Designing a minibinder against protocadherin-15

The target is protocadherin-15 from Neognathae birds, possibly a single domain of it: MDMNDYSPVFSKKLYRGMVAPDAVKGTVITTVSAEDQDPPGTPASRVRYKVDVVQFPYSASIFDVDENSGRVVTRVNLNEEPSTVFKLVVIAYDDGDPVKFNTTTVEIAVLQPSVIPRFTQDEYR

The starting binder: SNSESDAEWARLVRRLLRRMEARGFLDELERNIKDPARTVAIMERVEKKLGETASALLKAAAKNFNRLKLKKRRRRQLKLAIKAYEIWAKAQ

Backbone model:
């Protein structure tokens, strides 16, 4: 009998992406990836993605993640200042019983394409 | 932790309210909130000027109003903006 022994593991604890301030709906920002160490071909080895809607509800209302591919996309056309940085929590979960899951954070900078964003370690004093 | 995430998105809500205030939208809404047709017209202008992200933030704020720690003035402004959003969303 197969047990659900492992949670999905993201390749990074923090993903970073950039998006133009006028990006259209459906623009891919970054791709998250998680792997589950349970035996291949079992429900416990299958990984799907969803956004957490509790921790950063606004981010969850303007960004989404593809359930299968892990592509993080815009839900709406953007109209934000270039210096805005959003946080999005993405959940990777399996089909095991019990379901096991893990989370990662995606920081999304809204900026002009020619400018390198500054993230949370910027020089605010 | 919930206190850190609540503070972050309260900042986003305050920024939206400031942007709406600067363009006169909050004053327009206060004068017109009892007229659904005028409220819808104002909210269409809000979305055109401030983008779909403004509507998305108001939607999230309506669902999570009790989590937001805002001062009295901003809380009143947010209640007005949420009411306007709900009228507009119903008309869509």
């Amino acid at each position: 009998m197969d047990m659900n022994d492992y949670s999905p593991v993201f390749s990074k604890k923090l993903y970073r992406g950039m998006v133009a301030p006028d990006a259209v709906k459906g623009t891919v920002i970054t791709t998250v990836s998680a792997e589950d160490q349970d035996p291949p071909g079992t429900p416990a080895s299958r990984v799907r993605y969803k956004v957490d809607v509790v921790q950063f509800p606004y981010s969850a209302s303007i960004f989404d993640v593809d359930e299968n591919s892990g592509r993080v996309v815009t839900r709406v056309n953007l109209n934000e200042e270039p210096s805005t940085v959003f946080k999005l929590v993405v959940i990777a979960y399996d089909d095991g019983d019990p379901v096991k899951f893990n989370t990662t954070t995606v920081e999304i900078a809204v900026l002009q394409p020619s400018v390198i964003p500054r993230f949370t370690q910027d020089e605010y004093r | 932790s919930n206190s850190e995430s609540d503070a972050e998105w309260a900042r986003l809500v305050r920024r939206l309210l400031r942007r709406m205030e600067a363009r006169g939208f909050l004053d327009e809404l206060e004068r017109n909130i009892k007229d659904p047709a005028r409220t819808v017209a104002i909210m269409e202008r809000v979305e055109k000027k401030l983008g779909e992200t403004a509507s998305a933030l108001l939607k999230a704020a309506a669902k999570n109003f009790n989590r937001l720690k805002l001062k009295k003035r901003r809380r009143r402004q947010l209640k007005l903006a949420i009411k306007a959003y709900e009228i507009w969303a119903k008309a869509q």

All structures and outcomes below are computed predictions, plausible but never checked by experiment.

Problem 1. With the starting binder as the parent, what does K49R/L50F/R67K do? Solution. The design is predicted to bind worse and cannot be placed reliably on the target. In the parent, Lys49 grazes target Asn79, and the Leu50 backbone hydrogen-bonds to it. Binder Arg67 lies against target Pro57 and hydrogen-bonds to the Val54 backbone. A shorter lysine may miss that bond, though the replacements cannot be judged separately.

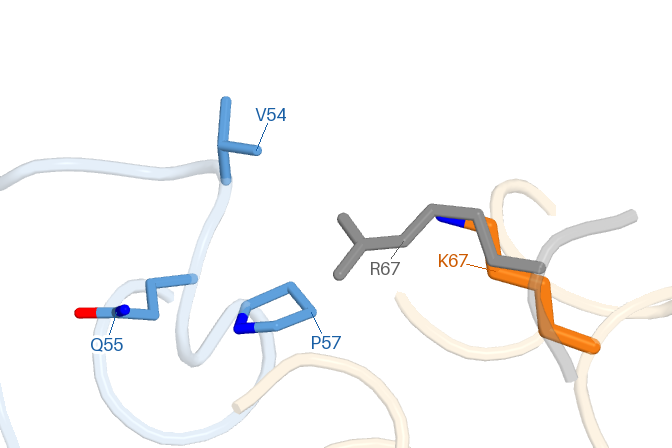
R67K near target Val54, Gln55 and Pro57, with the old side chain gray, the new one orange and target residues blue. Here and below, any dashes link polar atoms that lie close in one sampled model; the text counts only contacts that most of the models share.

Problem 2. How does E52D, in helix 4, fare? Solution. The modelled interaction gets weaker, and its geometry becomes uncertain. Binder Glu52 touches target Val76 and hydrogen-bonds to the Asn77 backbone. Aspartate keeps the charge but is a carbon shorter, so it may lack the reach.

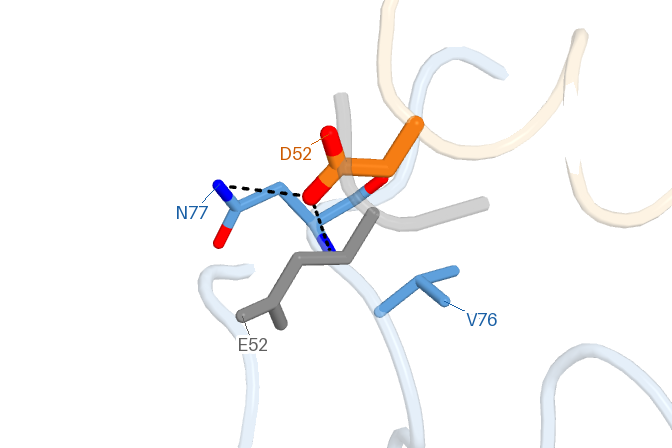
E52D beside target Val76 and Asn77.

Problem 3. What follows from E4N/L50R? Solution. This pair is predicted to bind worse, with no dependable placement. Binder Glu4, in helix 1, loses a charge near target Lys87, while position 50, in helix 3, gains one near target Asn79. Either could be responsible.

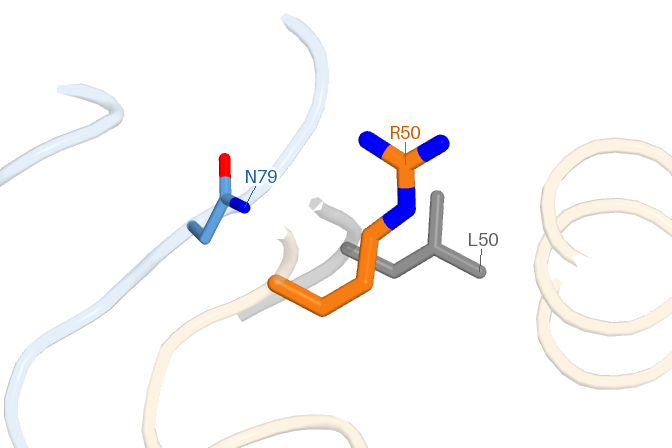
L50R beside target Asn79.

Problem 4. What about L50K/L57N? Solution. The modelled interaction weakens, and the binder's position is unclear. Binder Leu57 rests against target Tyr58, where a polar asparagine may be a poor partner. Lysine at position 50, again near target Asn79, could also contribute.

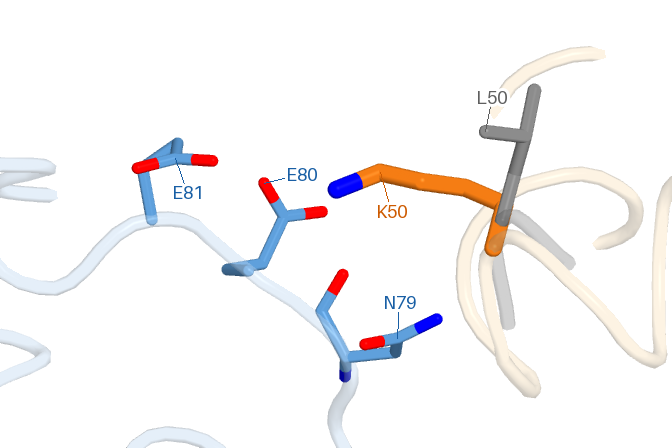
L50K laid onto the parent's pose, with target Asn79, Glu80 and Glu81.

Problem 5. How does E8L/T53L compare with the parent? Solution. It is predicted to bind worse and has no trustworthy bound structure. The parent's Glu8 skims target Phe56 and Val85, and its Thr53 contacts target Leu78. Leucines look suited to such hydrophobic neighbours, but they remove polar groups and may crowd position 53.

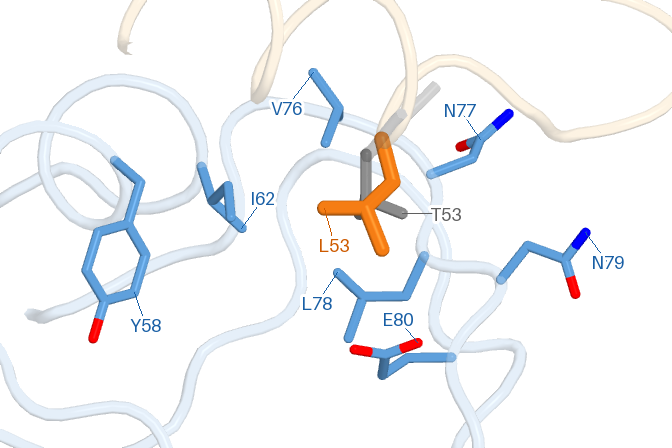
T53L among target Tyr58, Ile62, Leu78 and Glu80.

Problem 6. What is the effect of E4V/L57F/R67I? Solution. The modelled interaction gets weaker, with no clear docking arrangement. Binder position 4 loses its charge near target Lys87, and position 57 gains bulk against target Tyr58. Isoleucine also cannot make binder Arg67's side-chain hydrogen bond to the target backbone. Any of these might matter.

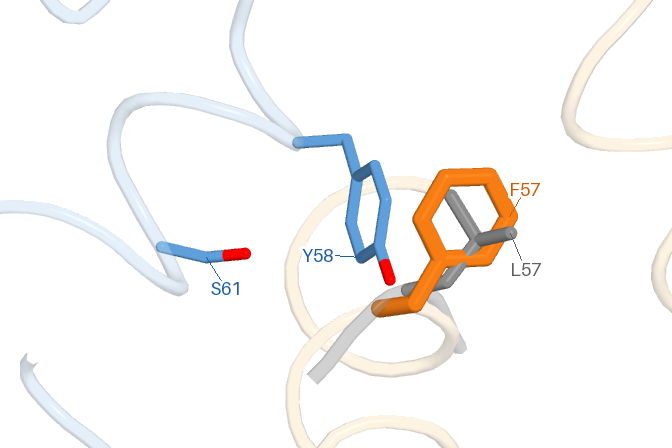
L57F laid onto the parent's pose, with target Tyr58 and Ser61.

Problem 7. What does W9F, in helix 1, do? Solution. This design is predicted to bind far better and becomes the parent. Binder Trp9 contacts target Pro57, whereas Phe9 contacts both Pro57 and Tyr58. The smaller ring probably nestles more closely into this hydrophobic patch on the target's helix.

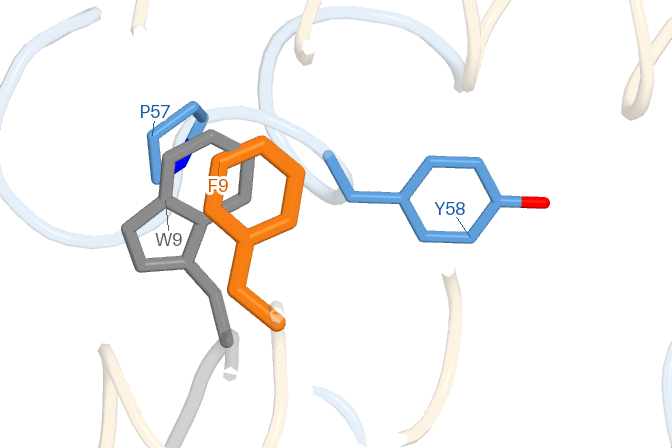
W9F against target Pro57 and Tyr58.

Problem 8. How does L57Y/R67L fare? Solution. The modelled interaction gets much weaker, and the placement is unreliable. Binder Arg67 now hydrogen-bonds to the backbone of target Val54 and Gln55, which leucine's side chain cannot do. Tyrosine may also be too large for binder Leu57's place against target Tyr58.

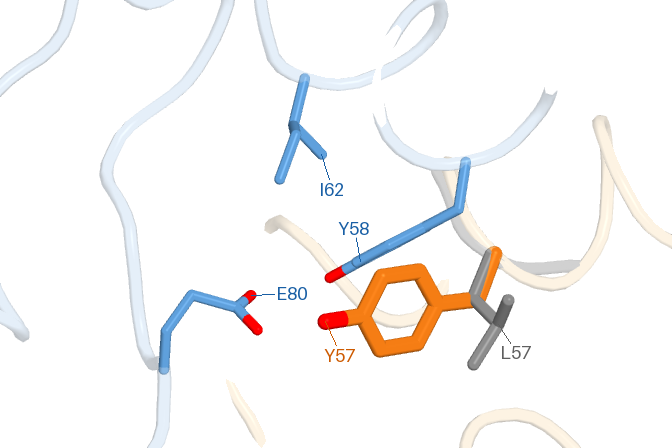
L57Y laid onto the parent's pose, with target Tyr58, Ile62 and Glu80.

Problem 9. What comes of L12H/T53S/L57G? Solution. The design is predicted to bind far better, making it the new parent. Binder His12 keeps leucine's contact with target Tyr58, adds Phe86 and hydrogen-bonds to the Val85 backbone. Binder Ser53 gives up threonine's contacts with target Ile62 and Leu78, keeps the hydrogen bond to Glu80 and adds one to the Asn79 backbone. Binder Gly57 only brushes target Tyr58 and Ser61.

Elsewhere, binder Glu4 forms a salt bridge with target Lys87, and binder Glu8 engages Phe56 and the Lys87 backbone. The binder's Ser5 and Leu50 lose hydrogen bonds, and its Ala60 leaves target Pro57. Smaller side chains on helix 4 may let the binder reseat, but no single replacement can take the credit.

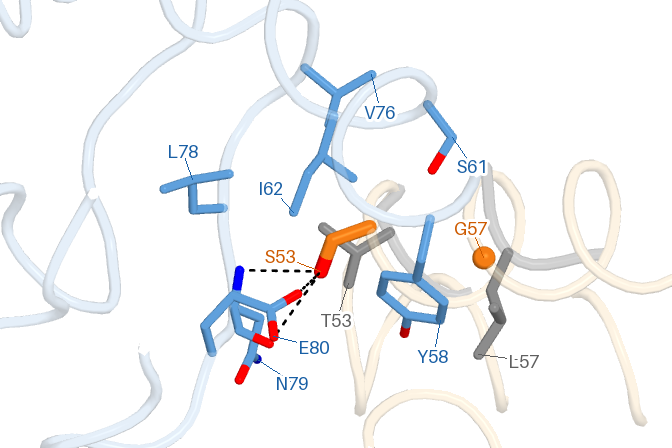
T53S and L57G near target Tyr58, Ser61, Asn79 and Glu80.

Problem 10. What happens with F9I? Solution. The modelled interaction becomes far weaker. Binder Ile9 still touches target Pro57 but loses Tyr58, and binder Ser53 loses its bond to the target's Asn79 backbone. Like tryptophan, isoleucine misses Tyr58, suggesting that phenylalanine's shape matters beyond its hydrophobicity.

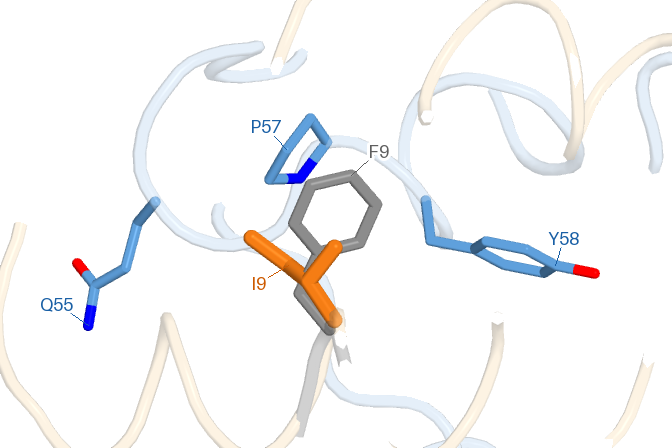
F9I near target Gln55, Pro57 and Tyr58.

Problem 11. How does E8M/R19M, both in helix 1, compare? Solution. It is predicted to bind much worse. Binder Met8 adds contact with target Phe86 but loses the hydrogen bond to the Lys87 backbone. Binder Met19 drops arginine's hydrogen bonds to target Asn79 and hardly reaches Glu81. The bond from binder Ser53 to Asn79 also goes. Extra nonpolar contact apparently cannot repay these polar losses.

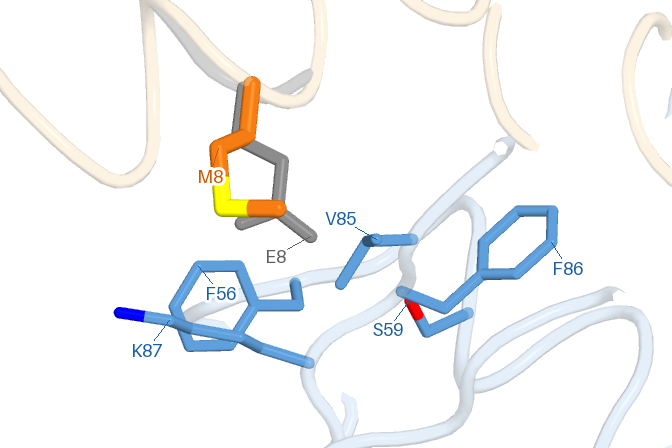
E8M near target Phe56, Phe86 and Lys87.

Problem 12. What does S5D do? Solution. The modelled interaction weakens sharply, leaving no credible bound arrangement. Binder Ser5 sits against target Gln55 and Phe56. Aspartate may be too large there, or its charge too costly to shield from water.

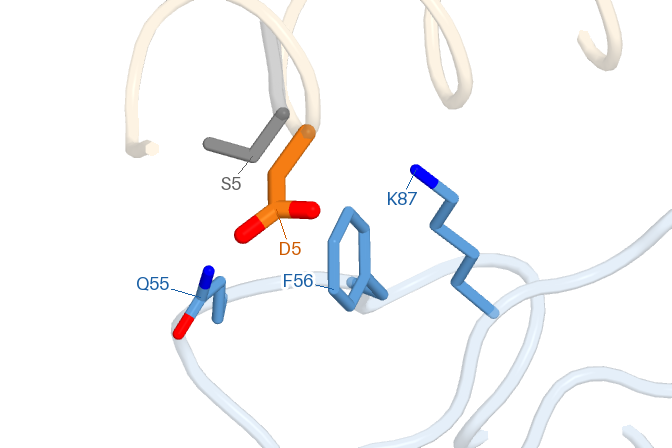
S5D laid onto the parent's pose, with target Gln55, Phe56 and Lys87.

Problem 13. What is the result of L50S? Solution. The design is predicted to bind worse. Binder Leu50 now merely grazes target Asn79, while Ser50 contacts Glu80. However, binder Arg19 loses contact with target Glu81, and binder Glu52 loses its bond to Asn77. Leucine may help indirectly by positioning nearby parts of the binder.

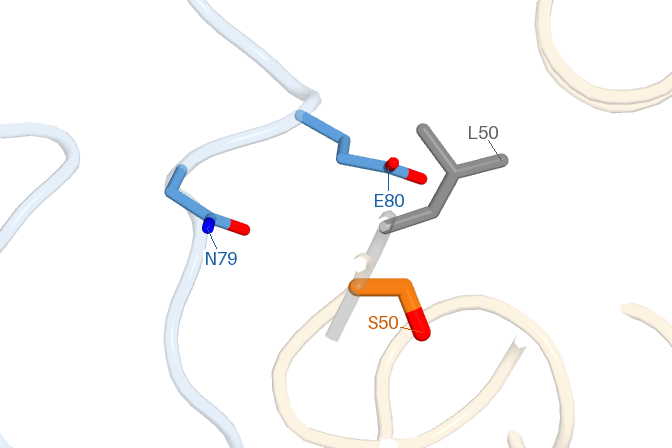
L50S near target Asn79 and Glu80.

Problem 14. How does G51N/S53L/N64S fare? Solution. Here the modelled interaction gets much weaker. Binder Asn51, in a loop, makes fuller contact with target Asn79 than glycine does. Binder Leu53 touches target Ile62 and Glu80 but loses serine's hydrogen bonds, and binder Ser64 pulls back from target Pro57. Binder Glu52's bond to Asn77 disappears too. Crowding at position 53 would agree with design 5, though neither design isolates it.

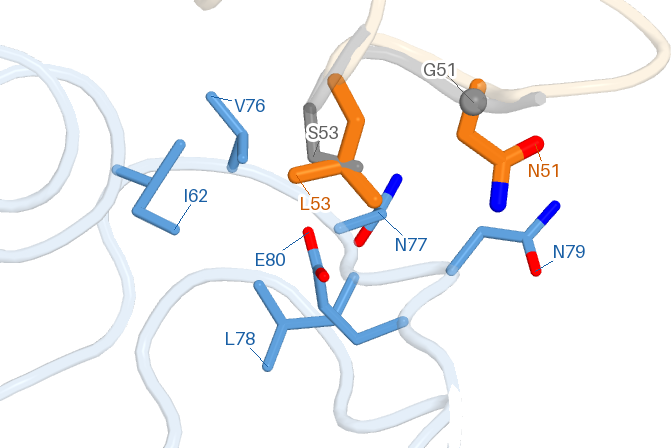
S53L and G51N near target Ile62, Asn79 and Glu80.

Problem 15. What follows from E8Y/L50M/N64M? Solution. The design is predicted to bind far worse. Binder Tyr8 keeps glutamate's contacts and adds target Phe86 and a hydrogen bond to the Val85 backbone. The methionines resemble their predecessors, with Met50 skimming target Asn79 and Met64 touching Pro57. Yet binder Arg19 and Ser53 lose bonds to target Asn79, and binder Arg67 loses its bond to Gln55. The local gain may come at the expense of the overall fit.

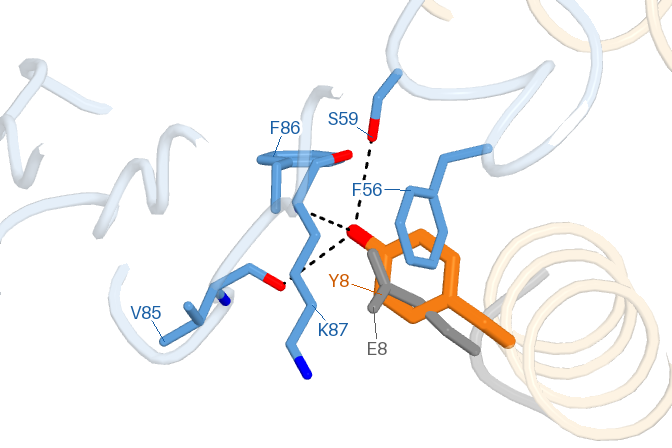
E8Y near target Phe56, Val85, Phe86 and Lys87.

Problem 16. What does the charge reversal E52R do? Solution. The modelled interaction stays about the same, and the parent is retained. Binder Arg52 keeps the contact with target Val76 but loses the bond to the Asn77 backbone. Taken with E52D, tested on an earlier parent, this suggests that length matters more here than charge or that bond.

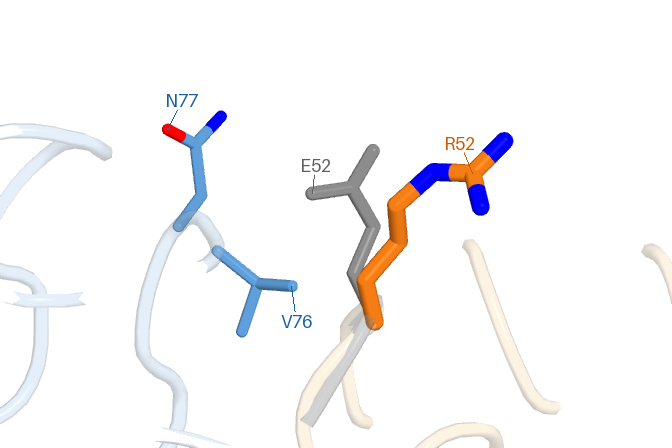
E52R beside target Val76 and Asn77.

Problem 17. How does S53G/A56L, both in helix 4, compare? Solution. It is predicted to bind better and replaces the parent. Binder Gly53 gives up serine's hydrogen bonds to target Asn79 and Glu80, only brushing Tyr58, Ile62 and Val76. Binder Leu56 loses alanine's backbone bond to target Ser61 but keeps the contact and extends to Ile62 and Val76. Binder Ala60 regains target Pro57, while binder Val13 leaves Tyr58 and binder Glu52 loses its bond to Asn77. Glycine may make room for leucine to cover the hydrophobic patch, though neither is tested alone.

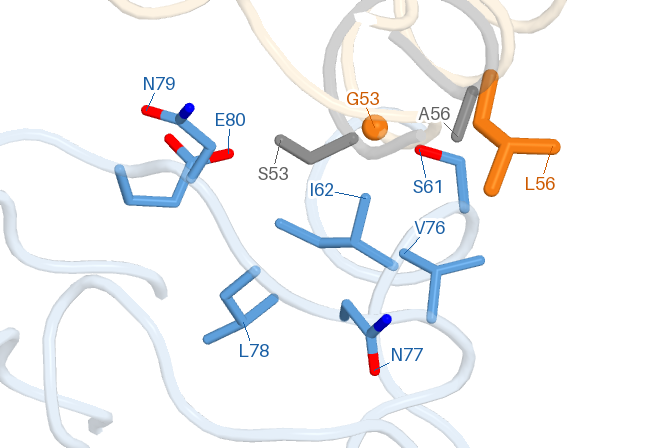
S53G and A56L near target Ser61, Ile62, Val76 and Asn79.

Design 17 is the best overall. It carries W9F/L12H/T53G/A56L/L57G and is predicted to bind far better than the start, with a confidently modelled interface.

The final sequence: SNSESDAEFARHVRRLLRRMEARGFLDELERNIKDPARTVAIMERVEKKLGEGASLGLKAAAKNFNRLKLKKRRRRQLKLAIKAYEIWAKAQ

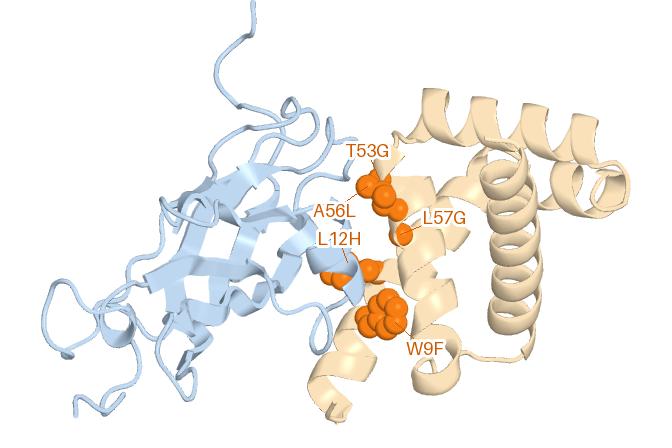
The final complex, with the target pale blue, the binder pale orange and side chains that differ from the start as orange spheres.

The predictions favor a binder whose helices 1 and 4 cover the target's hydrophobic patch with well-fitted side chains. The clearest preference is phenylalanine at binder position 9, against target Pro57 and Tyr58. With less certainty, because they arrive in combinations, the predictions favor histidine at 12 by target Tyr58, Val85 and Phe86, leucine at 56 over target Ile62 and Val76, and very small residues at 53 and 57.

Around this centre, they favor keeping polar partners. The binder's Glu4 and Glu8 meet target Lys87, its Arg15, Arg18 and Arg19 face the Asn79–Glu81 loop, and its Arg67 reaches the backbone of target Val54 and Gln55. Binder Ser5 and Leu50 are best retained, and position 52 appears to need a long side chain of either charge. The predictions disfavor aspartate at 5 or 52 and isoleucine at 9. More tentatively, they argue against bulk at 53 or 57 and against trading the binder's charged rim for hydrophobic residues.